The target was the regulatory protein RecX from Thermoprotei, or possibly one domain of it: MVRQVGRRRKKPYPHDSDIAEALLRVLVEKPLLHPQDLVDEVRRELEEQGFYAGLVNARRVWRIYRRLVERGRMPDVLMVMSDRDYGSEYC

The starting binder was a nanobody (VHH) of 118 residues: EVQLVESGGGLVQPGRSLTLSCAASGFAVRDYSMGWYRQAPGKQRELVAAIYRERLSYADSVKGRFTISRDNAKNSIYLQMNSLRPEDTALYYCAAIDLRGFILTQYWGQGTQVTVSS

In silico complex, binder last:
């Protein structure tokens, strides 16, 4: 009995931890990435990892970004969480 | 212990060139995402050039004028700065980015001053 048939036909949806990992990988590889391109790059990375990224939206990506910075898992690489709130639409 | 030591800054006239060096210890530069940042007084620190494996990238303000490079044998990275302008005046920092598990850590040097003035 093949236990993996259904899984080979459809891509899993990513959990927040999968999105966080993709986000960190994108920022290591492209630290000069413009903030407007972050969501598309995270989706691309998730697709490379085998996830269905079609429902991963900007609000979710930026919430996870903020959380990673606030919890000390990364610095604010893209400089969108400044005192001036330059990135309020992203976070 | 990770250490990054910058050198090569100075006072130069507009249009001249400088080469900055960053000697690393405690890790191999070939394996890390590394870059040059700069910070002028009263401004945010900005990344101007980065290198990771075979990928090089540059901020728009320096494209065509600055070149980042790596010498694995000397465990160093460099920034060649040509056609310098007064707006390039800043404290320049070498940085390395390490990702282990789900923690992204940046390491910084103490910086080397570049002043472009007549």
């Amino acid at each position: 009995m093949v236990r993996q048939v259904g899984r080979r036909r459809k891509k899993p949806y990513p959990h927040d931890s999968d999105i966080a990992e993709a986000l960190l990988r994108v920022l290591v590889e492209k630290p000069l990435l413009h903030p407007q391109d972050l969501v598309d790059e995270v989706r691309r990375e998730l697709e490379e990892q085998g996830f269905y990224a079609g429902l991963v939206n900007a609000r979710r990506v930026w919430r996870i970004y903020r959380r990673l910075v606030e919890r000390g898992r990364m610095p604010d690489v893209l400089m969108v969480m400044s005192d001036r709130d330059y990135g309020s639409e992203y976070c | 212990e990770v250490q990054l030591v910058e050198s090569g800054g100075g006072l130069v006239q507009p249009g001249r060139s400088l080469t900055l060096s960053c000697a690393a210890s405690g890790f191999a530069v070939r394996d890390y995402s590394m870059g040059w940042y700069r910070q002028a007084p009263g401004k945010q620190r900005e990344l101007v050039a980065a290198i990771y494996r075979e990928r090089l990238s540059y901020a728009d303000s320096v494209k065509g004028r600055f070149t980042i490079s790596r010498d694995n044998a000397k465990n160093s990275i460099y920034l060649q700065m040509n056609s310098l302008r007064p707006e390039d005046t800043a404290l320049y920092y070498c940085a390395a980015i390490d990702l282990r598990g789900f923690i992204l850590t940046q390491y910084w040097g103490q910086g080397t001053q570049v002043t472009v003035s007549s």

The site centered on a target helix carrying Leu24, Arg25, Val28 and Glu29, the following loop from Lys30 to Leu32, and another loop carrying Arg73, Met74 and Pro75. From the binder's CDR1, Ser33 touched Val28 and hydrogen-bonded to its backbone. In CDR2, Tyr52 lay against Val28 and Glu29, and Arg55 against Lys30, while framework Leu47 met Pro31 and Leu32. CDR3 bridged the helix and the Arg73 loop through Leu99, Phe102, Ile103, Leu104 and Gln106.

All structures and binding outcomes described here were predicted by computation, not measured. Residues are numbered sequentially along each chain, without an antibody numbering scheme. Each variant was made from the best binder so far, called the reference, and compared with it.

The first variant carried Leu104→Ile in CDR3, which was predicted to be very harmful. The leucine had sat among the target's Leu24, Val28, Met74 and Pro75, with its backbone hydrogen-bonded to that of Arg73. With isoleucine, the binder could not be placed reliably. Moving the side chain's branch next to the backbone may have disturbed the fit of this version of CDR3, even though size and hydrophobicity were preserved.

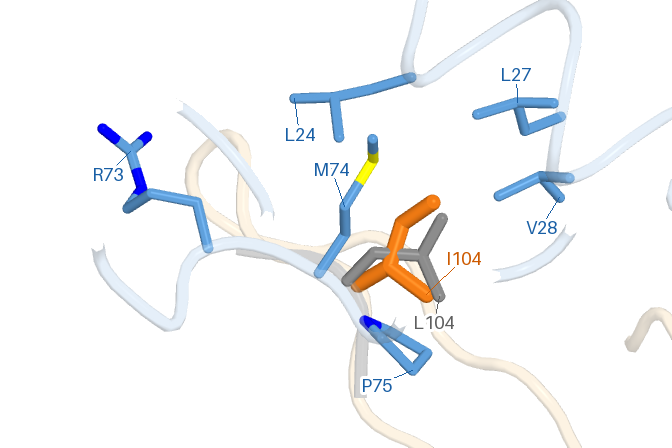
Leu104→Ile is shown with the old side chain in gray, the new one in orange, and target residues including Leu24, Val28, Met74 and Pro75 in blue. Here and below, any dashes link polar atoms that lie close in one sampled model; the text counts only contacts that most of the models share.

The same exchange elsewhere in CDR3, Leu99→Ile, was predicted to be harmful. Leucine had reached Leu24, Arg25 and Val28 on the target helix, and isoleucine kept Leu24 and Val28 but lost Arg25. Leucine, which branches farther from the backbone, probably covered the helix better. A new contact between binder Ser57 and target Leu32 did not make up the difference.

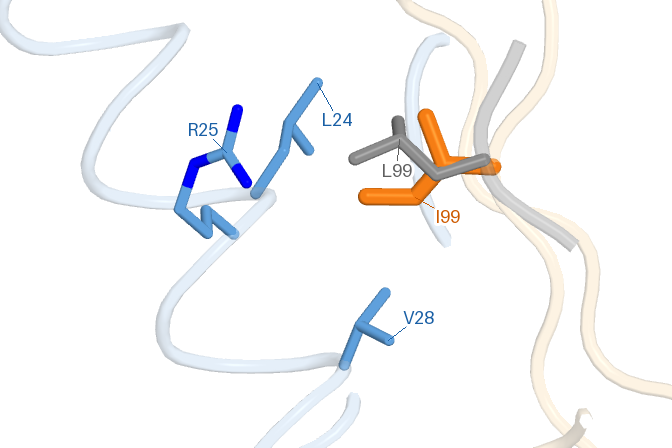
Leu99→Ile is shown beside target Leu24, Arg25 and Val28.

Leu104→Trp came next, and the prediction was that it would be severely harmful. No dependable binding arrangement emerged, so there were no new contacts to compare with those of leucine. A plausible reading is that the broad, rigid indole ring fitted poorly between the target's helix and its Met74 and Pro75.

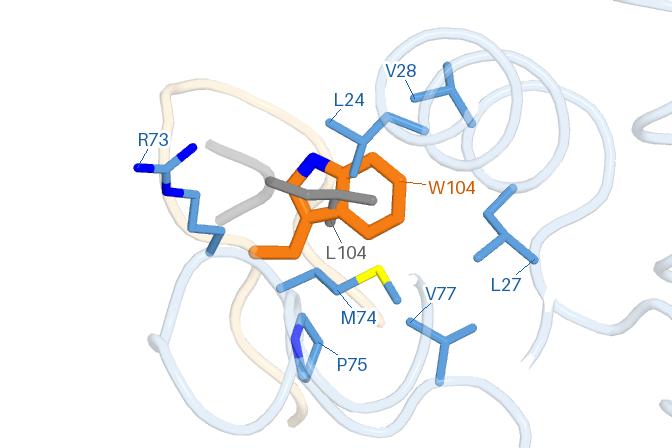
Leu104→Trp appears among target Leu24, Leu27, Val28, Met74 and Pro75.

With Leu104→Val, the side chain became smaller, a change also predicted to be very harmful. The complex again had no trustworthy structure. Valine is a carbon shorter than leucine and may have been unable to span the distance from target Leu24 and Val28 to Met74 and Pro75. Hydrophobicity alone did not seem to satisfy this position.

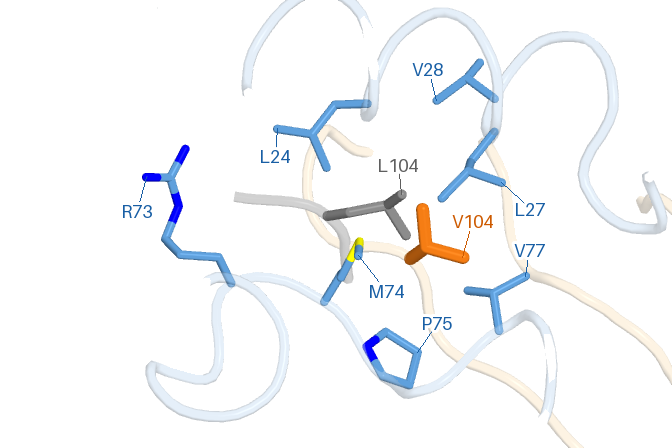
Leu104→Val is drawn with target residues including Leu24, Val28, Met74 and Pro75.

One variant combined Ser33→Asp, Tyr52→Glu and Ser57→Gly, and the set was predicted to be highly harmful. In the reference, binder Ser33 and Tyr52 had both engaged target Val28, while Ser57 only grazed target Leu32. The variant found no convincing position on the target. Two new carboxylates near the target's Glu29 could have been repelled, but the damage could not be assigned to any single mutation.

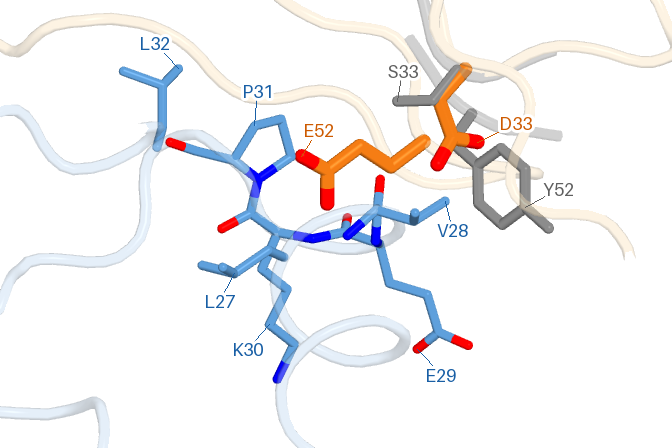
Ser33→Asp and Tyr52→Glu are shown near target Leu27 through Leu32, with the variant laid onto the earlier design's pose.

Phe102→Tyr, which added a hydroxyl to a CDR3 ring, was predicted to be harmless, leaving the design about level with the reference. Phenylalanine had touched the target's Glu21 and Leu24, whereas tyrosine touched only Glu21, and binder Leu99 lost its contact with target Arg25. That these losses cost so little suggested that the ring's contact with Leu24 was dispensable. The mutation was not kept.

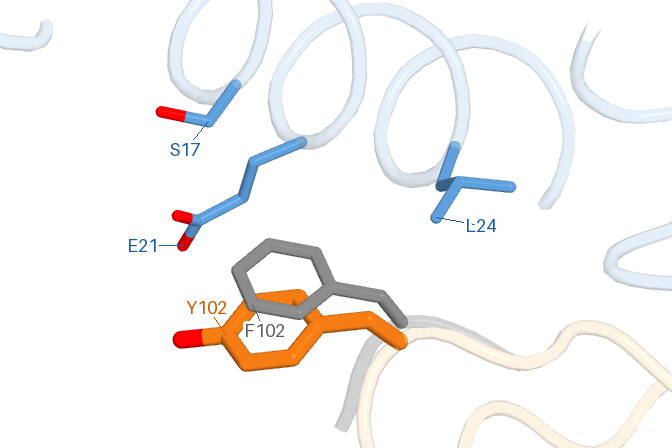
Phe102→Tyr is shown next to target Ser17, Glu21 and Leu24.

Removing that side chain altogether, with Phe102→Gly, was predicted to be helpful. The contacts with target Glu21 and Leu24 disappeared, but the backbone of Gly102 formed a hydrogen bond to target Arg73, and binder Ser57 settled against target Leu32. Glycine can adopt backbone angles that other residues find costly, which may have let CDR3 turn toward Arg73. This variant became the reference.

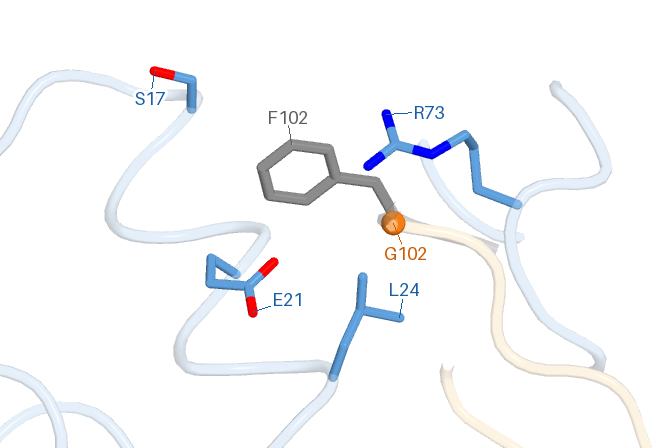
Phe102→Gly is shown with target Ser17, Glu21, Leu24 and Arg73.

On that new background, Tyr52→Glu in CDR2 was predicted to be strongly harmful. Tyrosine had rested on the target's Val28 and Glu29. Glutamate instead met Lys30 and Leu32 and hydrogen-bonded to the Leu32 backbone, with the whole binder sitting differently. The acid may have been pushed from Glu29 and drawn toward Lys30, so its new hydrogen bond came at the expense of the original arrangement.

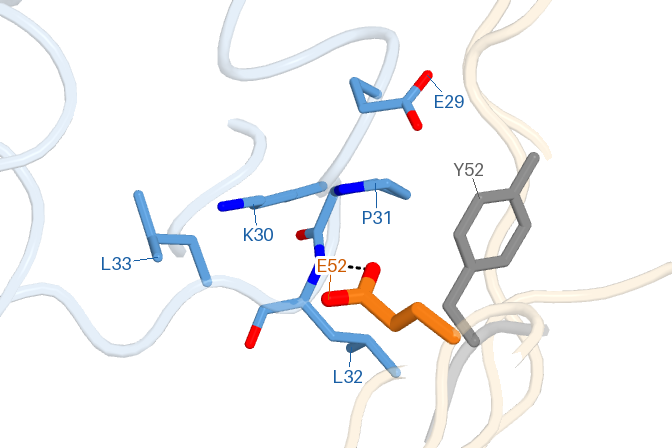
Tyr52→Glu is shown by target Glu29, Lys30, Pro31 and Leu32, with the old binder laid onto the new pose.

An uncharged replacement, Tyr52→Asn, was likewise predicted to be very harmful. The binder had no well-defined placement once the ring lying over target Val28 and Glu29 was gone. Since asparagine carries no charge, repulsion could not explain both results at this position. The simpler inference was that the site needed tyrosine's reach and broad surface.

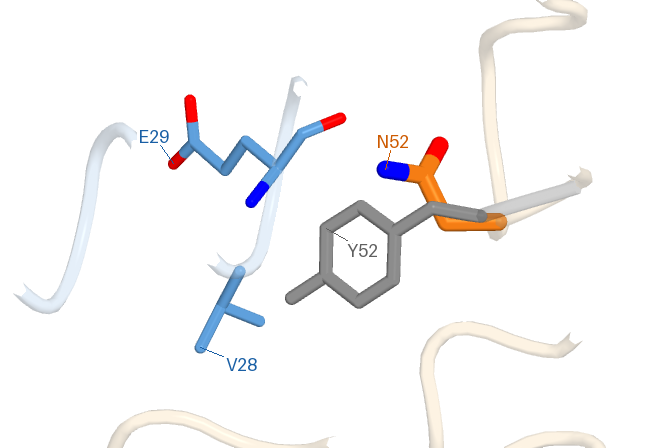
Tyr52→Asn is shown beside target Val28 and Glu29, with the variant superimposed on the earlier design's pose.

The mutation Leu104→Tyr was predicted to be helpful. Tyrosine preserved the backbone hydrogen bond with target Arg73 and the contacts that leucine made in this reference with Val28, Met74, Pro75 and Val77. It gave up target Leu24 but reached Leu27, touching it and hydrogen-bonding to its backbone. A flat ring with a satisfied polar tip apparently outweighed losses elsewhere, as binder Tyr52 left Val28 and binder Gln106 left Pro75. Tyr104 joined Gly102 in the reference.

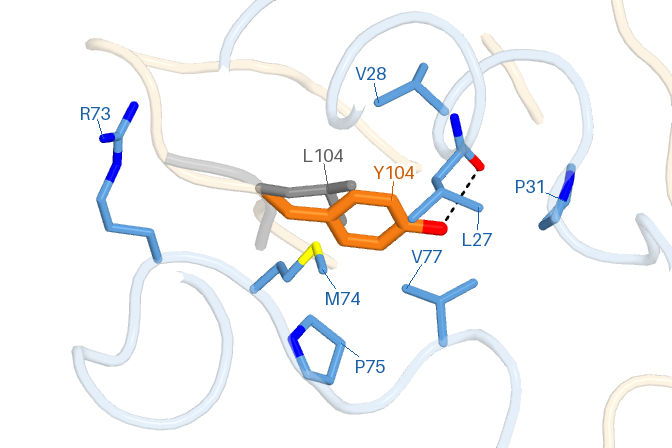
Leu104→Tyr is drawn among target residues including Leu27, Val28, Arg73, Met74 and Pro75.

Tyr58→Ser, Gly101→Ser and Tyr104→Leu were then made together and were predicted to be harmful. Binder Tyr58 had only brushed target Leu32, and neither new serine made a lasting contact. Leucine at 104 regained target Leu24 but lost Val77 and Leu27, including the hydrogen bond. Undoing the previous gain was a likely contributor, although the serines could also have altered the shape of their loops.

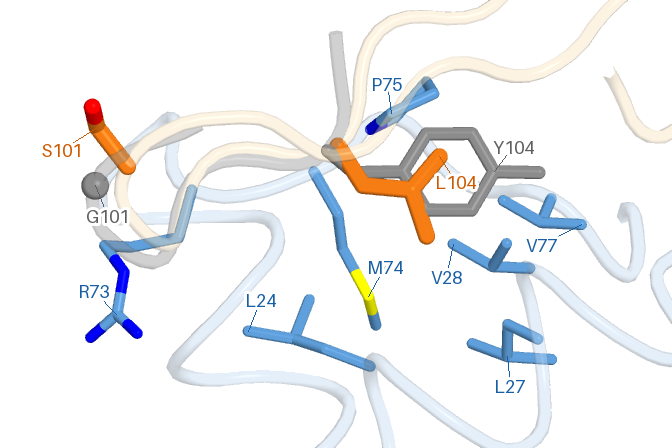
Tyr104→Leu and Gly101→Ser appear with target residues including Leu24, Leu27, Val28 and Val77.

In CDR2, Arg55→Tyr was predicted to be harmful. Arginine had lain against the target's Lys30, so replacing it removed a close pairing of positive charges. Tyrosine, however, contacted Glu29 instead, and the interface shifted. Binder Ala50 lost target Pro31, binder Ile97 lost target Val28, and Tyr104 lost its hydrogen bond to target Leu27. These losses seemingly mattered more than the contacts gained by binder Tyr52 with Val28 and by Tyr104 with Leu24.

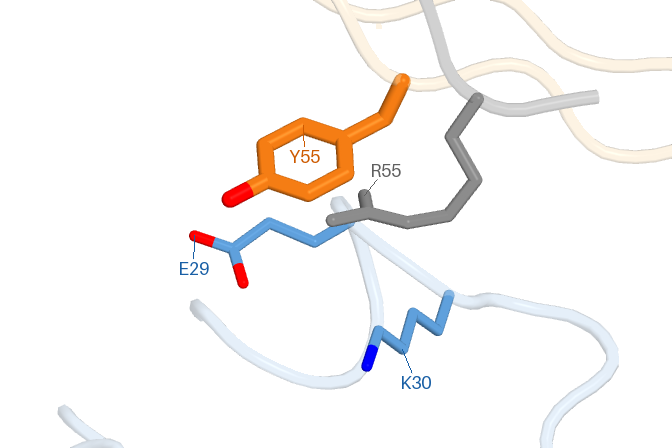
Arg55→Tyr is shown alongside target Glu29 and Lys30.

A variant with Ser33→Leu, Tyr58→Phe and Tyr104→Trp was predicted to be severely harmful. It yielded no reliable complex. The mutations removed the side chains that had hydrogen-bonded to the target backbone at Val28 and Leu27, and put larger ones in their place. Tryptophan at 104 had already fared badly in the starting design, but this combination could not separate its effect from the others.

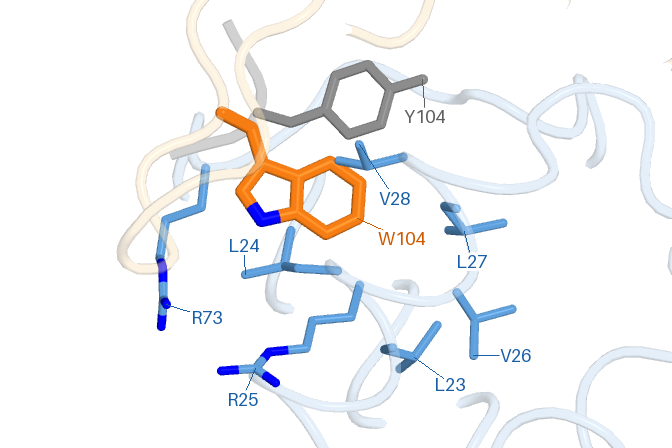
Tyr104→Trp is shown near target Leu23 through Val28 and Arg73, with the variant laid onto the earlier design's pose.

For Ile97→Leu, near the start of CDR3, the predicted effect was neutral. Isoleucine had touched the target's Val28 and Pro31, and leucine retained only Pro31. The position seemed to accept either branching pattern in a hydrophobic side chain of this size. The reference kept its isoleucine.

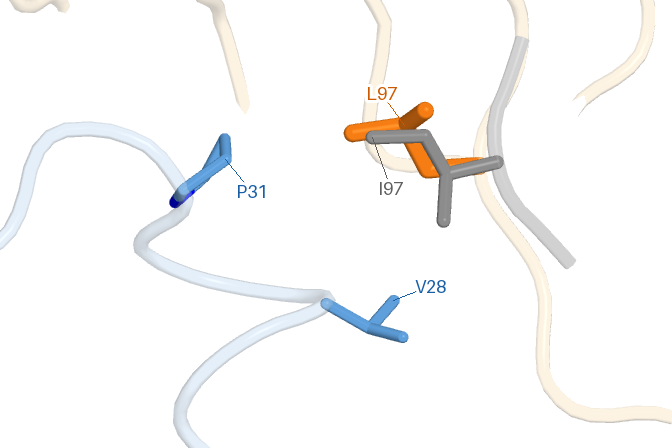
Ile97→Leu is drawn next to target Val28 and Pro31.

Ser57→Val in CDR2 was predicted to be very harmful. Locally it added contact, since valine reached target Pro31 as well as the Leu32 that serine had touched. Binder Tyr52 also gained target Val28, and Arg55 gained target Glu29. However, binder Ser33 no longer nestled against Val28, Ala50 lost Pro31, and Tyr104 lost its hydrogen bond to target Leu27. The added bulk may have acted as a wedge, shifting the binder out of its better fit.

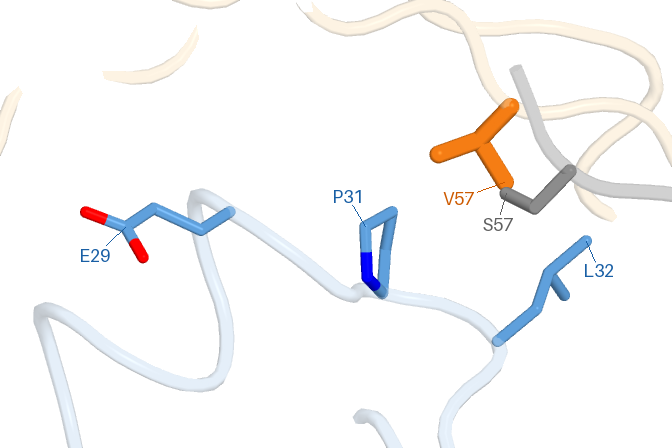
Ser57→Val is shown with target Glu29, Pro31 and Leu32.

Made on its own, Ser33→Leu in CDR1 was predicted to be highly harmful. Serine had tucked against target Val28 and hydrogen-bonded to its backbone, and with leucine the binder's position became uncertain. Leucine has no side-chain hydroxyl and probably needed more room than was available. This mutation alone could therefore have been enough to spoil the earlier combination that contained it.

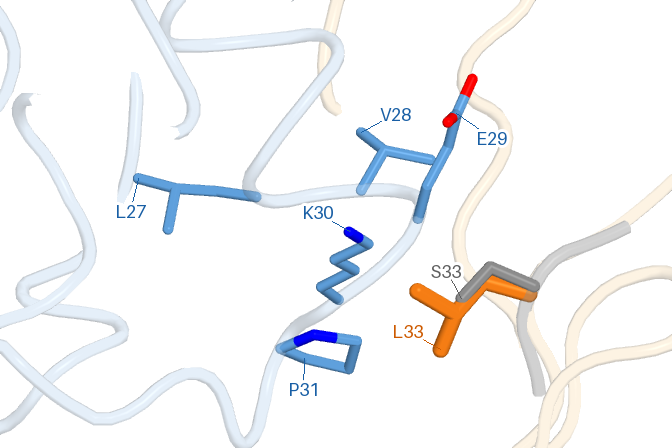
Ser33→Leu is shown by target Leu27 through Pro31, with the variant superimposed on the earlier design's pose.

Ile97→Leu, Ile103→Thr and Tyr104→Ile were combined within CDR3, and together they were predicted to be helpful. Leu97 touched both Val28 and Pro31 of the target, and Thr103 lay against Arg73 as isoleucine had. Ile104 gave up tyrosine's contacts with target Leu27 and Val77, sat among Leu24, Val28, Met74 and Pro75, and kept the backbone hydrogen bond with Arg73. Binder Gln106 returned to Pro75. All three mutations passed into the reference.

Isoleucine at 104 had been predicted to be very harmful in the starting design, so its effect evidently depended on its neighbors. Gly102, Leu97 or Thr103 may have let the loop accommodate it, but the contacts did not reveal which, or fully explain the gain.

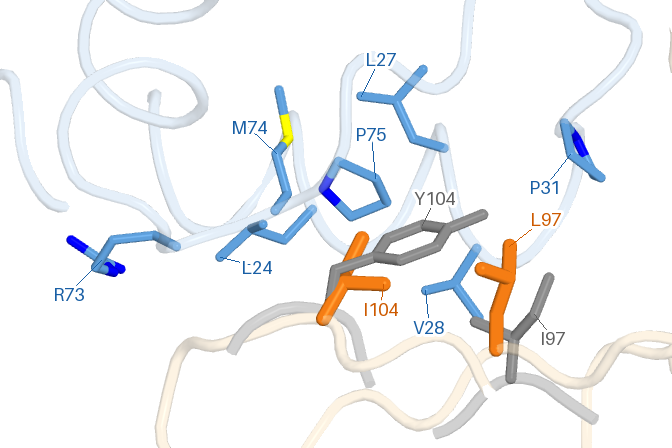
Tyr104→Ile and Ile97→Leu appear among target residues including Leu24, Val28, Pro31, Met74 and Pro75.

The combination of Tyr58→Leu, Thr103→Ser and Ile104→Phe was predicted to be strongly harmful. Binder Tyr58 had been marginal to the interface, whereas Thr103 and Ile104 had held the target's Arg73 loop, and the variant had no credible bound structure. Phenylalanine would have brought tyrosine's bulk without the hydroxyl that could bond to target Leu27, although the other two mutations may equally have been responsible.

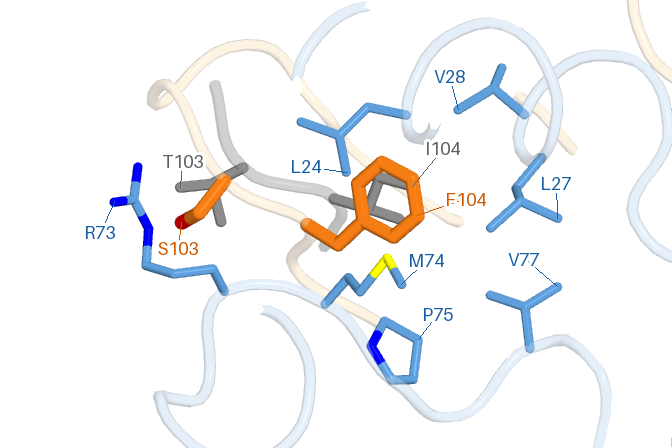
Ile104→Phe and Thr103→Ser are shown with target residues including Leu24, Leu27, Val28, Arg73 and Pro75.

The best design overall differed from the start by Ile97→Leu, Phe102→Gly, Ile103→Thr and Leu104→Ile. It was predicted to be a far better binder than the starting nanobody, and its interface was modelled with confidence.

Its sequence was: EVQLVESGGGLVQPGRSLTLSCAASGFAVRDYSMGWYRQAPGKQRELVAAIYRERLSYADSVKGRFTISRDNAKNSIYLQMNSLRPEDTALYYCAALDLRGGTITQYWGQGTQVTVSS

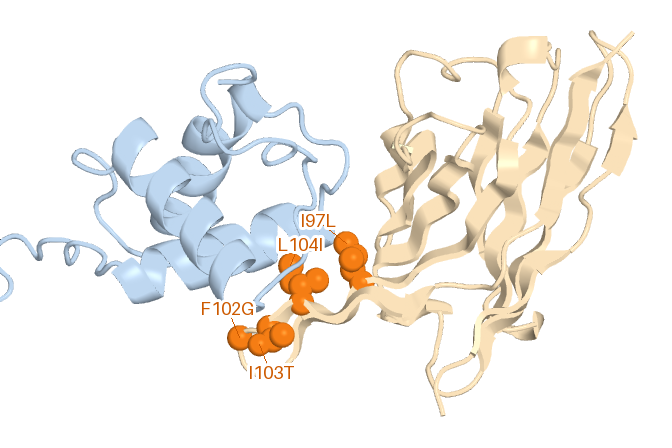
The whole final complex is shown with the target in pale blue, the binder in pale orange, and the side chains that differ from the start as orange spheres.

Taken together, the predictions favored a binder that covered the target's Leu24, Val28, Pro31, Met74 and Pro75 with well-fitting hydrophobic side chains while its CDR3 backbone hydrogen-bonded to Arg73. On the binder, that meant leucine at 99, leucine or isoleucine at 97, and glycine in preference to a ring at 102. Position 104 bridged the target's helix and loop and depended on context. Leucine served, tyrosine did better beside Gly102, and isoleucine was favored only in the company of Leu97, Gly102 and Thr103. Valine and tryptophan were disfavored where tried, as was a combination containing phenylalanine.

Along the target's Val28 to Leu32, the predictions favored keeping small serines at binder positions 33 and 57, the broad ring of Tyr52, and Arg55 despite the like charge nearby, with Leu47 and Ala50 lying against the target loop. The changes to avoid were added hydrophobic bulk at 33 or 57, a smaller polar or acidic side chain at 52, and tyrosine at 55. An extra local contact was of little predicted value when it unsettled the rest of the interface.